Designing a minibinder for an Actinomyces MmcQ/YjbR protein

The surface in question belongs to an MmcQ/YjbR family DNA-binding protein from Actinomyces, and it takes in short strands, several loops and a helical edge. The structures and binding effects described here are computed, not measured.

The target: MTAPLRRSPRPDGSSRRVDEATAAARRDELMAKAASLPGAWAGHKPEWDIPVASVGPRLFLLLIPHTDGRLLANVKLDPEDVVAVRAAFEWVEPGFHQSKRHWVSIDLTSPDYRTDEATAMVEDSYRLVLSLLTRRVREAVLLADAAGSPARPTWQW

The starting binder, a helical design of 65 residues: MSEKERKREALREMAREMRRRGIEVDPDTVTEDEAVDLFSELGPDEVKRLLSPEAFALFKRLLSR

Predicted complex (target, then binder):
Amino acid sequence: MTAPLRRSPRPDGSSRRVDEATAAARRDELMAKAASLPGAWAGHKPEWDIPVASVGPRLFLLLIPHTDGRLLANVKLDPEDVVAVRAAFEWVEPGFHQSKRHWVSIDLTSPDYRTDEATAMVEDSYRLVLSLLTRRVREAVLLADAAGSPARPTWQW
Amino acid sequence: MSEKERKREALREMAREMRRRGIEVDPDTVTEDEAVDLFSELGPDEVKRLLSPEAFALFKRLLSR
């Protein structure tokens, strides 16, 4: 009697998830980073019942619970960077519930998560979204921030 | 109306809704990529309520690619 043999090598990858406290700390860290960016607002989006960050009327970070139990951080990147980060990091996936050409999902429950890379992607997302605002809106949000009175966005959805 | 014309009208509908909400976009030149990207910031239930069935079908198709 012989047990079946596996014929292909497998990488020693982890599908385990970090605990809820660790994932929550990662969420809070990214939200705090987002809130620190000039003209950014970070808070609750009632329509989806999730934490988000925006600059002007546009989102650059969403914290989305996945139906499989993971916690995802969605960020917007240029399409070339979307391809690059998904190729580079297994804990970065096509954007959940978003345009997959422009958005990626960072798995905050992954043991392979790297804070410096995730933080950099949040910063990159902010810069991209800021660059996509009209000049008038961009100037207004940066002016309000410099005056110490960043406006809570009215969601223009 | 041709399929190309139906698609163009769906994109205009999406862009006009975005403009109604204060987003700078041109209904006459918006691309499929721009339209789906902007609407993906809403939840799917809200998108379904805001768009005609034809425009919603286009959105779903573009979002899944």

This binder has no reliably predicted position on the target. It is the first template, meaning the best design so far, against which each variant is judged.

The first variant, with E to K at position 41 and E to D at 46, is predicted to bind less tightly than the template. It reverses one charge and shortens an acid, but neither design docks convincingly, so contacts offer no explanation.

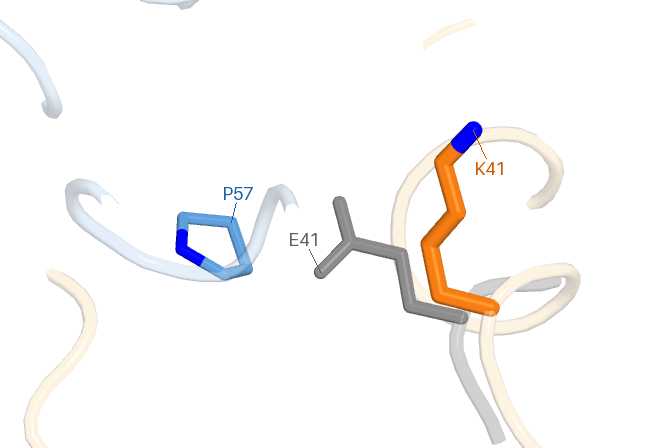
E to K at 41 near target P57, with the old binder laid onto the new pose, the old side chain gray, the new orange and the target blue. Only one of the repeated predictions is pictured each time, with dashes for its possible hydrogen bonds; some don't hold up in repeat predictions, and the text doesn't count them.

If R to Y at position 21, I to K at 23 and L to F at 38 are applied, predicted binding goes down. The placement stays uncertain, and the starting binder remains the template.

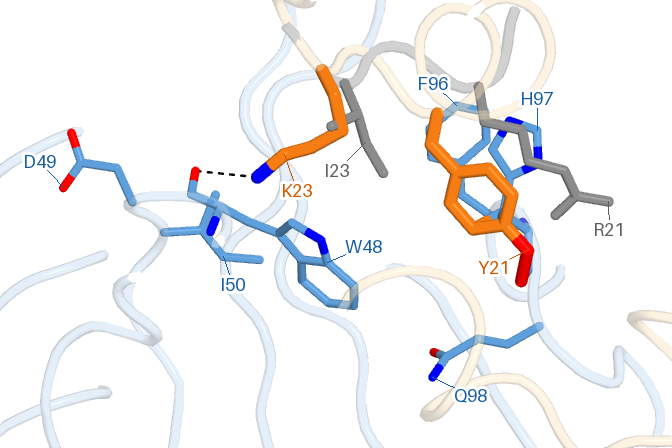
The edits at 21 and 23 near target W48, F96 and H97, old binder overlaid on the new pose.

Given V to S at position 36 and D to I at 45, the binder is expected to bind far better. A defined pose appears, in which I45 rests against the target's E47 and makes a backbone hydrogen bond to it. S36 has no lasting target contact, so any effect it has is presumably indirect. Both edits enter the template.

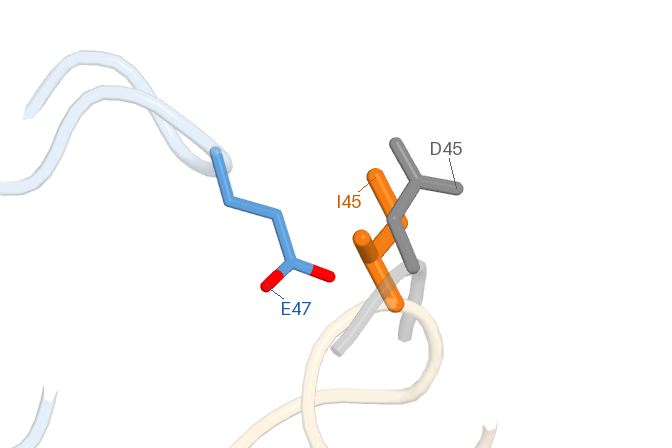
D to I at 45 beside target E47, old binder overlaid on the new pose.

With I to D at position 45, F to Y at 56 and S to E at 64, predicted affinity improves. The contacts don't explain why: D45 brings a like charge near the target's E47, and positions 56 and 64 stay off the interface. Isoleucine at 45 is evidently dispensable. This becomes the template, retaining S36.

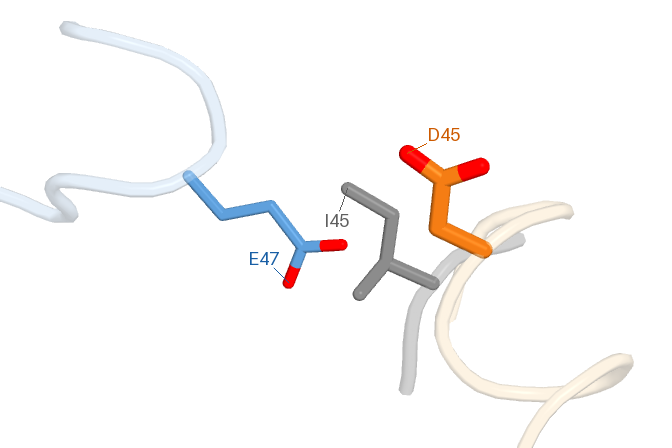
I to D at 45 beside target E47.

The variant with D to E at position 37, E to T at 46 and R to M at 49 is predicted to bind less tightly. The template's D37 forms a salt bridge with the target's K76, hydrogen bonds to W103 and nestles against S99 and H102. The longer E37 only grazes S99, and the binder's D33 loses its bonds to target R101 and H102. Length seems to matter as well as charge.

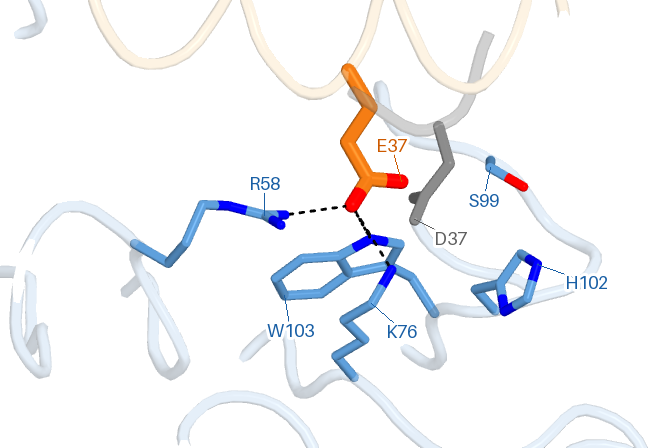
D to E at 37 among target K76, S99, H102 and W103.

If R to Q at position 19, D to P at 33 and E to K at 46 are applied, predicted binding falls sharply. The pose becomes unreliable. Positions 19 and 46 are peripheral in the template, so the likeliest cause is proline, which cannot replace D33's salt bridge to the target's R101 and may distort the helix.

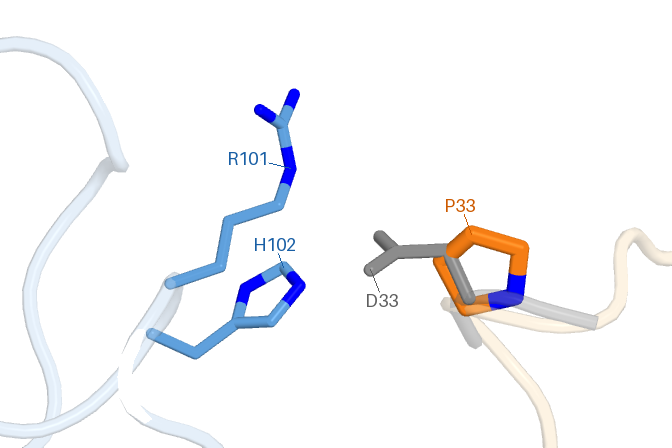
D to P at 33 near target R101 and H102, variant overlaid on the earlier pose.

Given I to M at position 23, D to L at 37 and E to Y at 41, the binder is expected to bind far worse. No dependable pose survives. The template's E41 pairs with the target's R58 and hydrogen bonds to the backbone of L59, so removing it along with D37 plausibly leaves both R58 and K76 without partners.

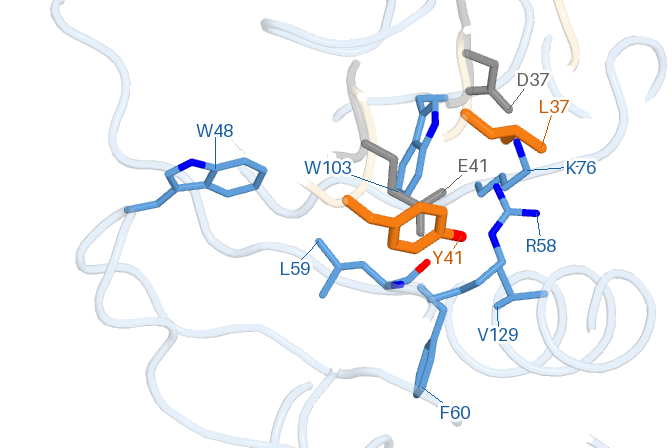
The edits at 37 and 41 near target R58, L59 and K76, variant overlaid on the earlier pose.

For R to Y at position 21, D to H at 33 and E to D at 41, predicted affinity declines steeply. D41 keeps the bonds to target R58 and L59, but H33 offers R101 a hydrogen bond in place of a salt bridge. Despite new bonds from the binder's L38 and S40, its I23 leaves target P57 and its D37 loses the bond to W103. The shorter acid may pull the helix out of register.

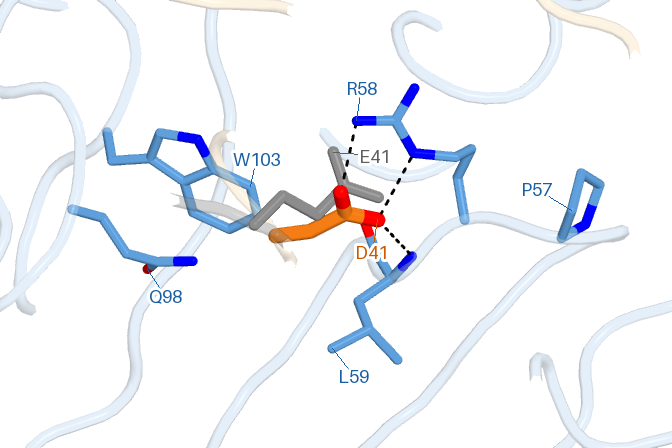
E to D at 41 among target R58, L59 and W103.

The variant with P to I at position 44 and K to R at 60 is modelled to bind less tightly. Neither position holds a target contact before or after, and the binder's E24 even gains one with target L132, so the interface does not account for the loss.

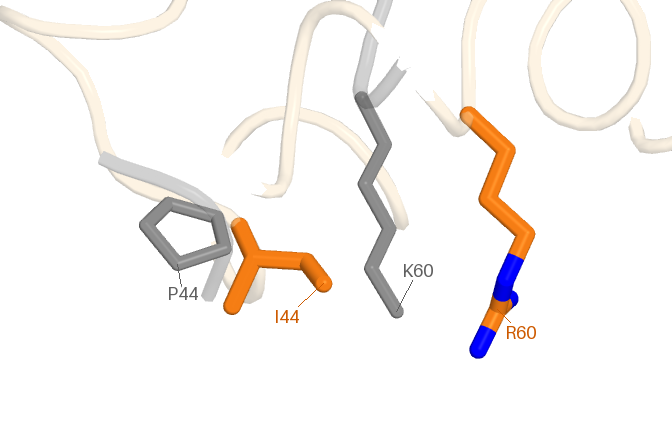
The edits at 44 and 60, with no target residue close enough to draw.

If I to Y at position 23 and S to N at 40 are applied, predicted binding drops a long way. Y23 still lies against the target's P57 and R58 and adds a hydrogen bond. But N40 bonds to target W48, whereas S40 sits against Q98 and bonds to the backbone of S99. The binder's D33 also loses its bonds to R101 and H102, suggesting that the larger residues shift the helix.

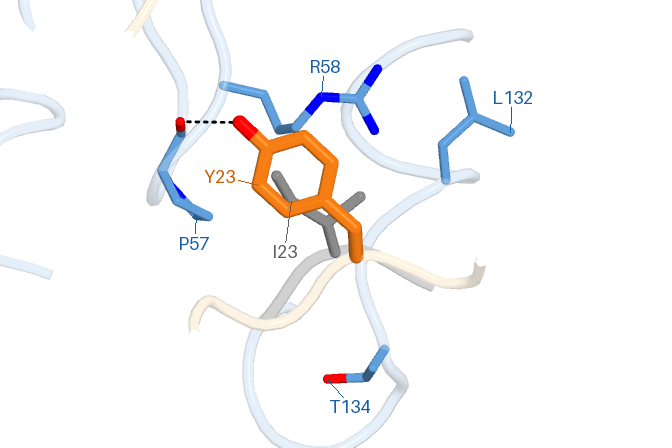
I to Y at 23 beside target P57 and R58.

Given G to S at position 22, D to Y at 33 and S to Q at 40, the binder is expected to bind much worse. It adopts a different pose, with Y33 against the target's W48, I50, L62, I64 and H97, and Q40 at L59. The backbone bond from G22 to target T134 disappears. The new, greasier contacts apparently cannot replace the polar ones.

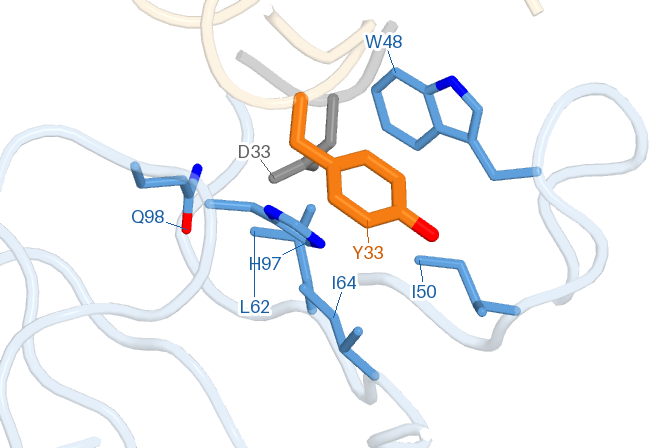
D to Y at 33 among target W48, I50 and H97, old binder overlaid on the new pose.

For R to H at position 49 and K to R at 60, predicted affinity holds about steady. Neither engages the target, and a new salt bridge from the binder's E46 to target K45 brings no clear gain. The template is unchanged.

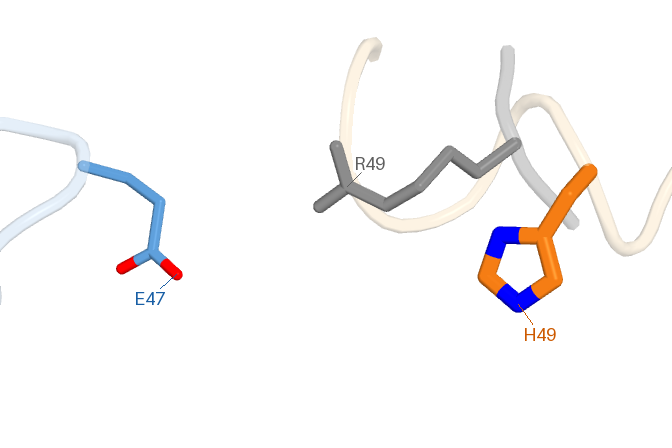
R to H at 49, with target E47.

The variant with R to K at position 21, D to H at 33 and L to F at 38 is predicted to bind less tightly. K21 remains marginal, F38 leans on the target's R58, and the binder's D37 gains a salt bridge there. Yet H33 merely rests against target H102, and losing the charge pair with R101 probably outweighs those gains.

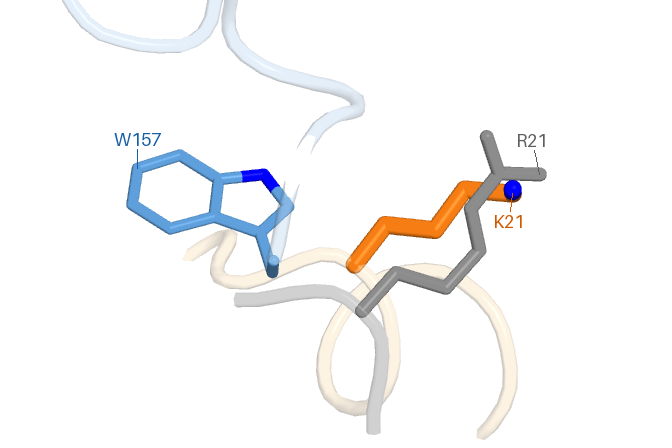
R to K at 21 near target W157, old binder overlaid on the new pose.

If L to E at position 38 and G to M at 43 are applied, predicted binding goes down heavily. The pose is no longer secure, although the old residues only brush target R58 and W48, respectively. Perhaps leucine supports the binder's fold, or its loop needs glycine's flexibility.

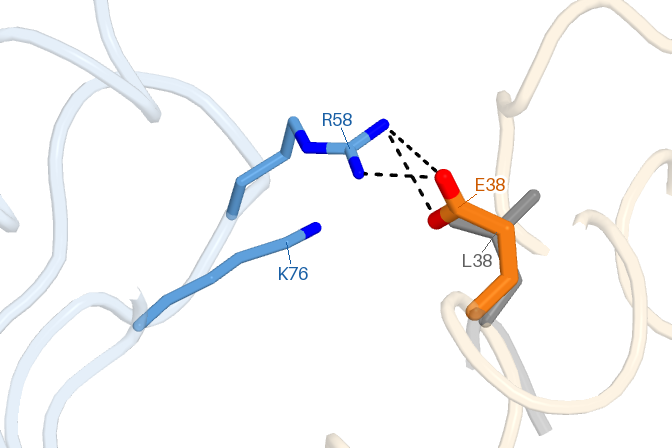
L to E at 38 near target R58 and K76.

Given S to D at position 40, E to K at 46 and R to M at 49, the binder is expected to bind far worse. Its placement becomes uncertain. Of the old residues, only S40 is closely engaged, and a charged group may fit poorly against the target's Q98 and S99.

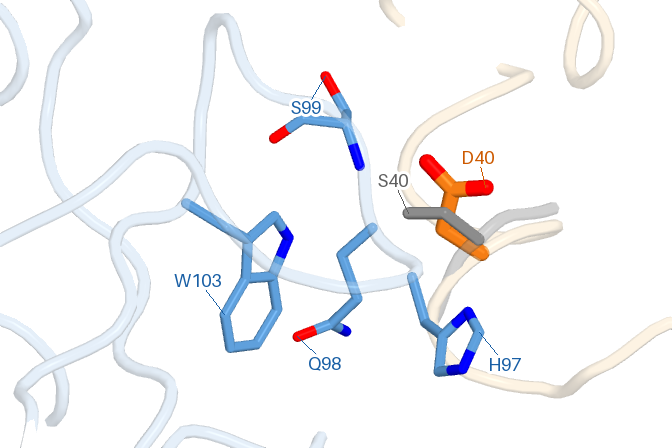
S to D at 40 near target Q98 and S99, variant overlaid on the earlier pose.

For D to L at position 33, D to N at 37 and E to K at 41, predicted affinity declines drastically. Docking is again unreliable, probably because the acids facing the target's R101, K76 and R58 are all gone and K41 would repel R58.

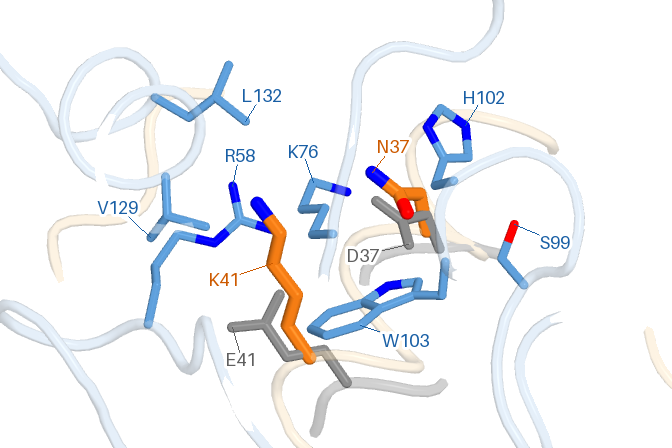
The edits at 37 and 41 near target R58 and K76, variant overlaid on the earlier pose.

The variant with E to R at position 24, E to N at 46 and L to F at 58 is predicted to bind far less tightly. R24 keeps E24's backbone bond to target L132 and adds a bond to S131, but trades contact with T134 for L132 and L133. The binder's D33 loses its bond to target H102. These modest shifts do not clearly explain so large a drop.

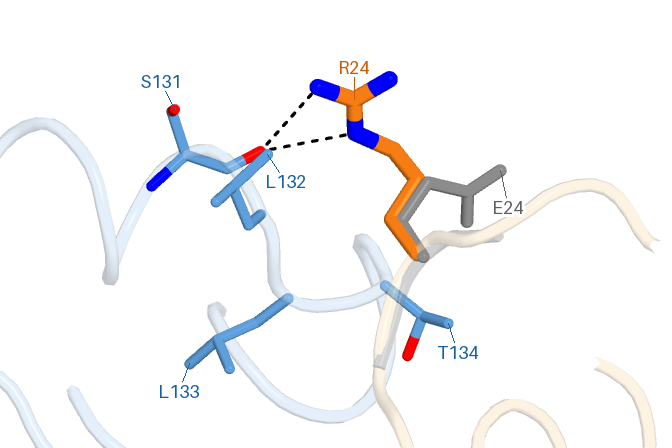
E to R at 24 beside target S131 through T134.

The best design is the fourth variant, which has a confidently modelled interface and is predicted to bind far better than the start. It differs only by S36, Y56 and E64, none of which holds a steady target contact.

Its sequence: MSEKERKREALREMAREMRRRGIEVDPDTVTEDEASDLFSELGPDEVKRLLSPEAYALFKRLLER

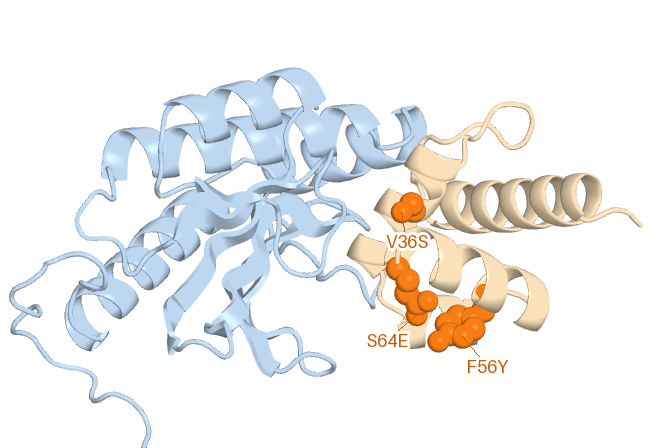
The final complex, target pale blue and binder pale orange, with side chains that differ from the start as orange spheres.

The predictions favor a row of acids along the binder's second helix: D33 for the target's R101 and H102, D37 for K76 and W103, and E41 for R58 and the backbone of L59. They also favor a small serine at binder position 40, against target Q98 and S99. In the preceding binder loop, G22 and E24 make backbone bonds to target T134 and L132, while I23 supplies a nonpolar side chain for P57 and R58.

Since edits always come in groups, each preference is an inference. Still, the predictions argue against neutralizing, reversing or resizing those acids, enlarging S40, or replacing L38 and G43 together. Extra contacts elsewhere do not appear to make up for disturbing this polar arrangement.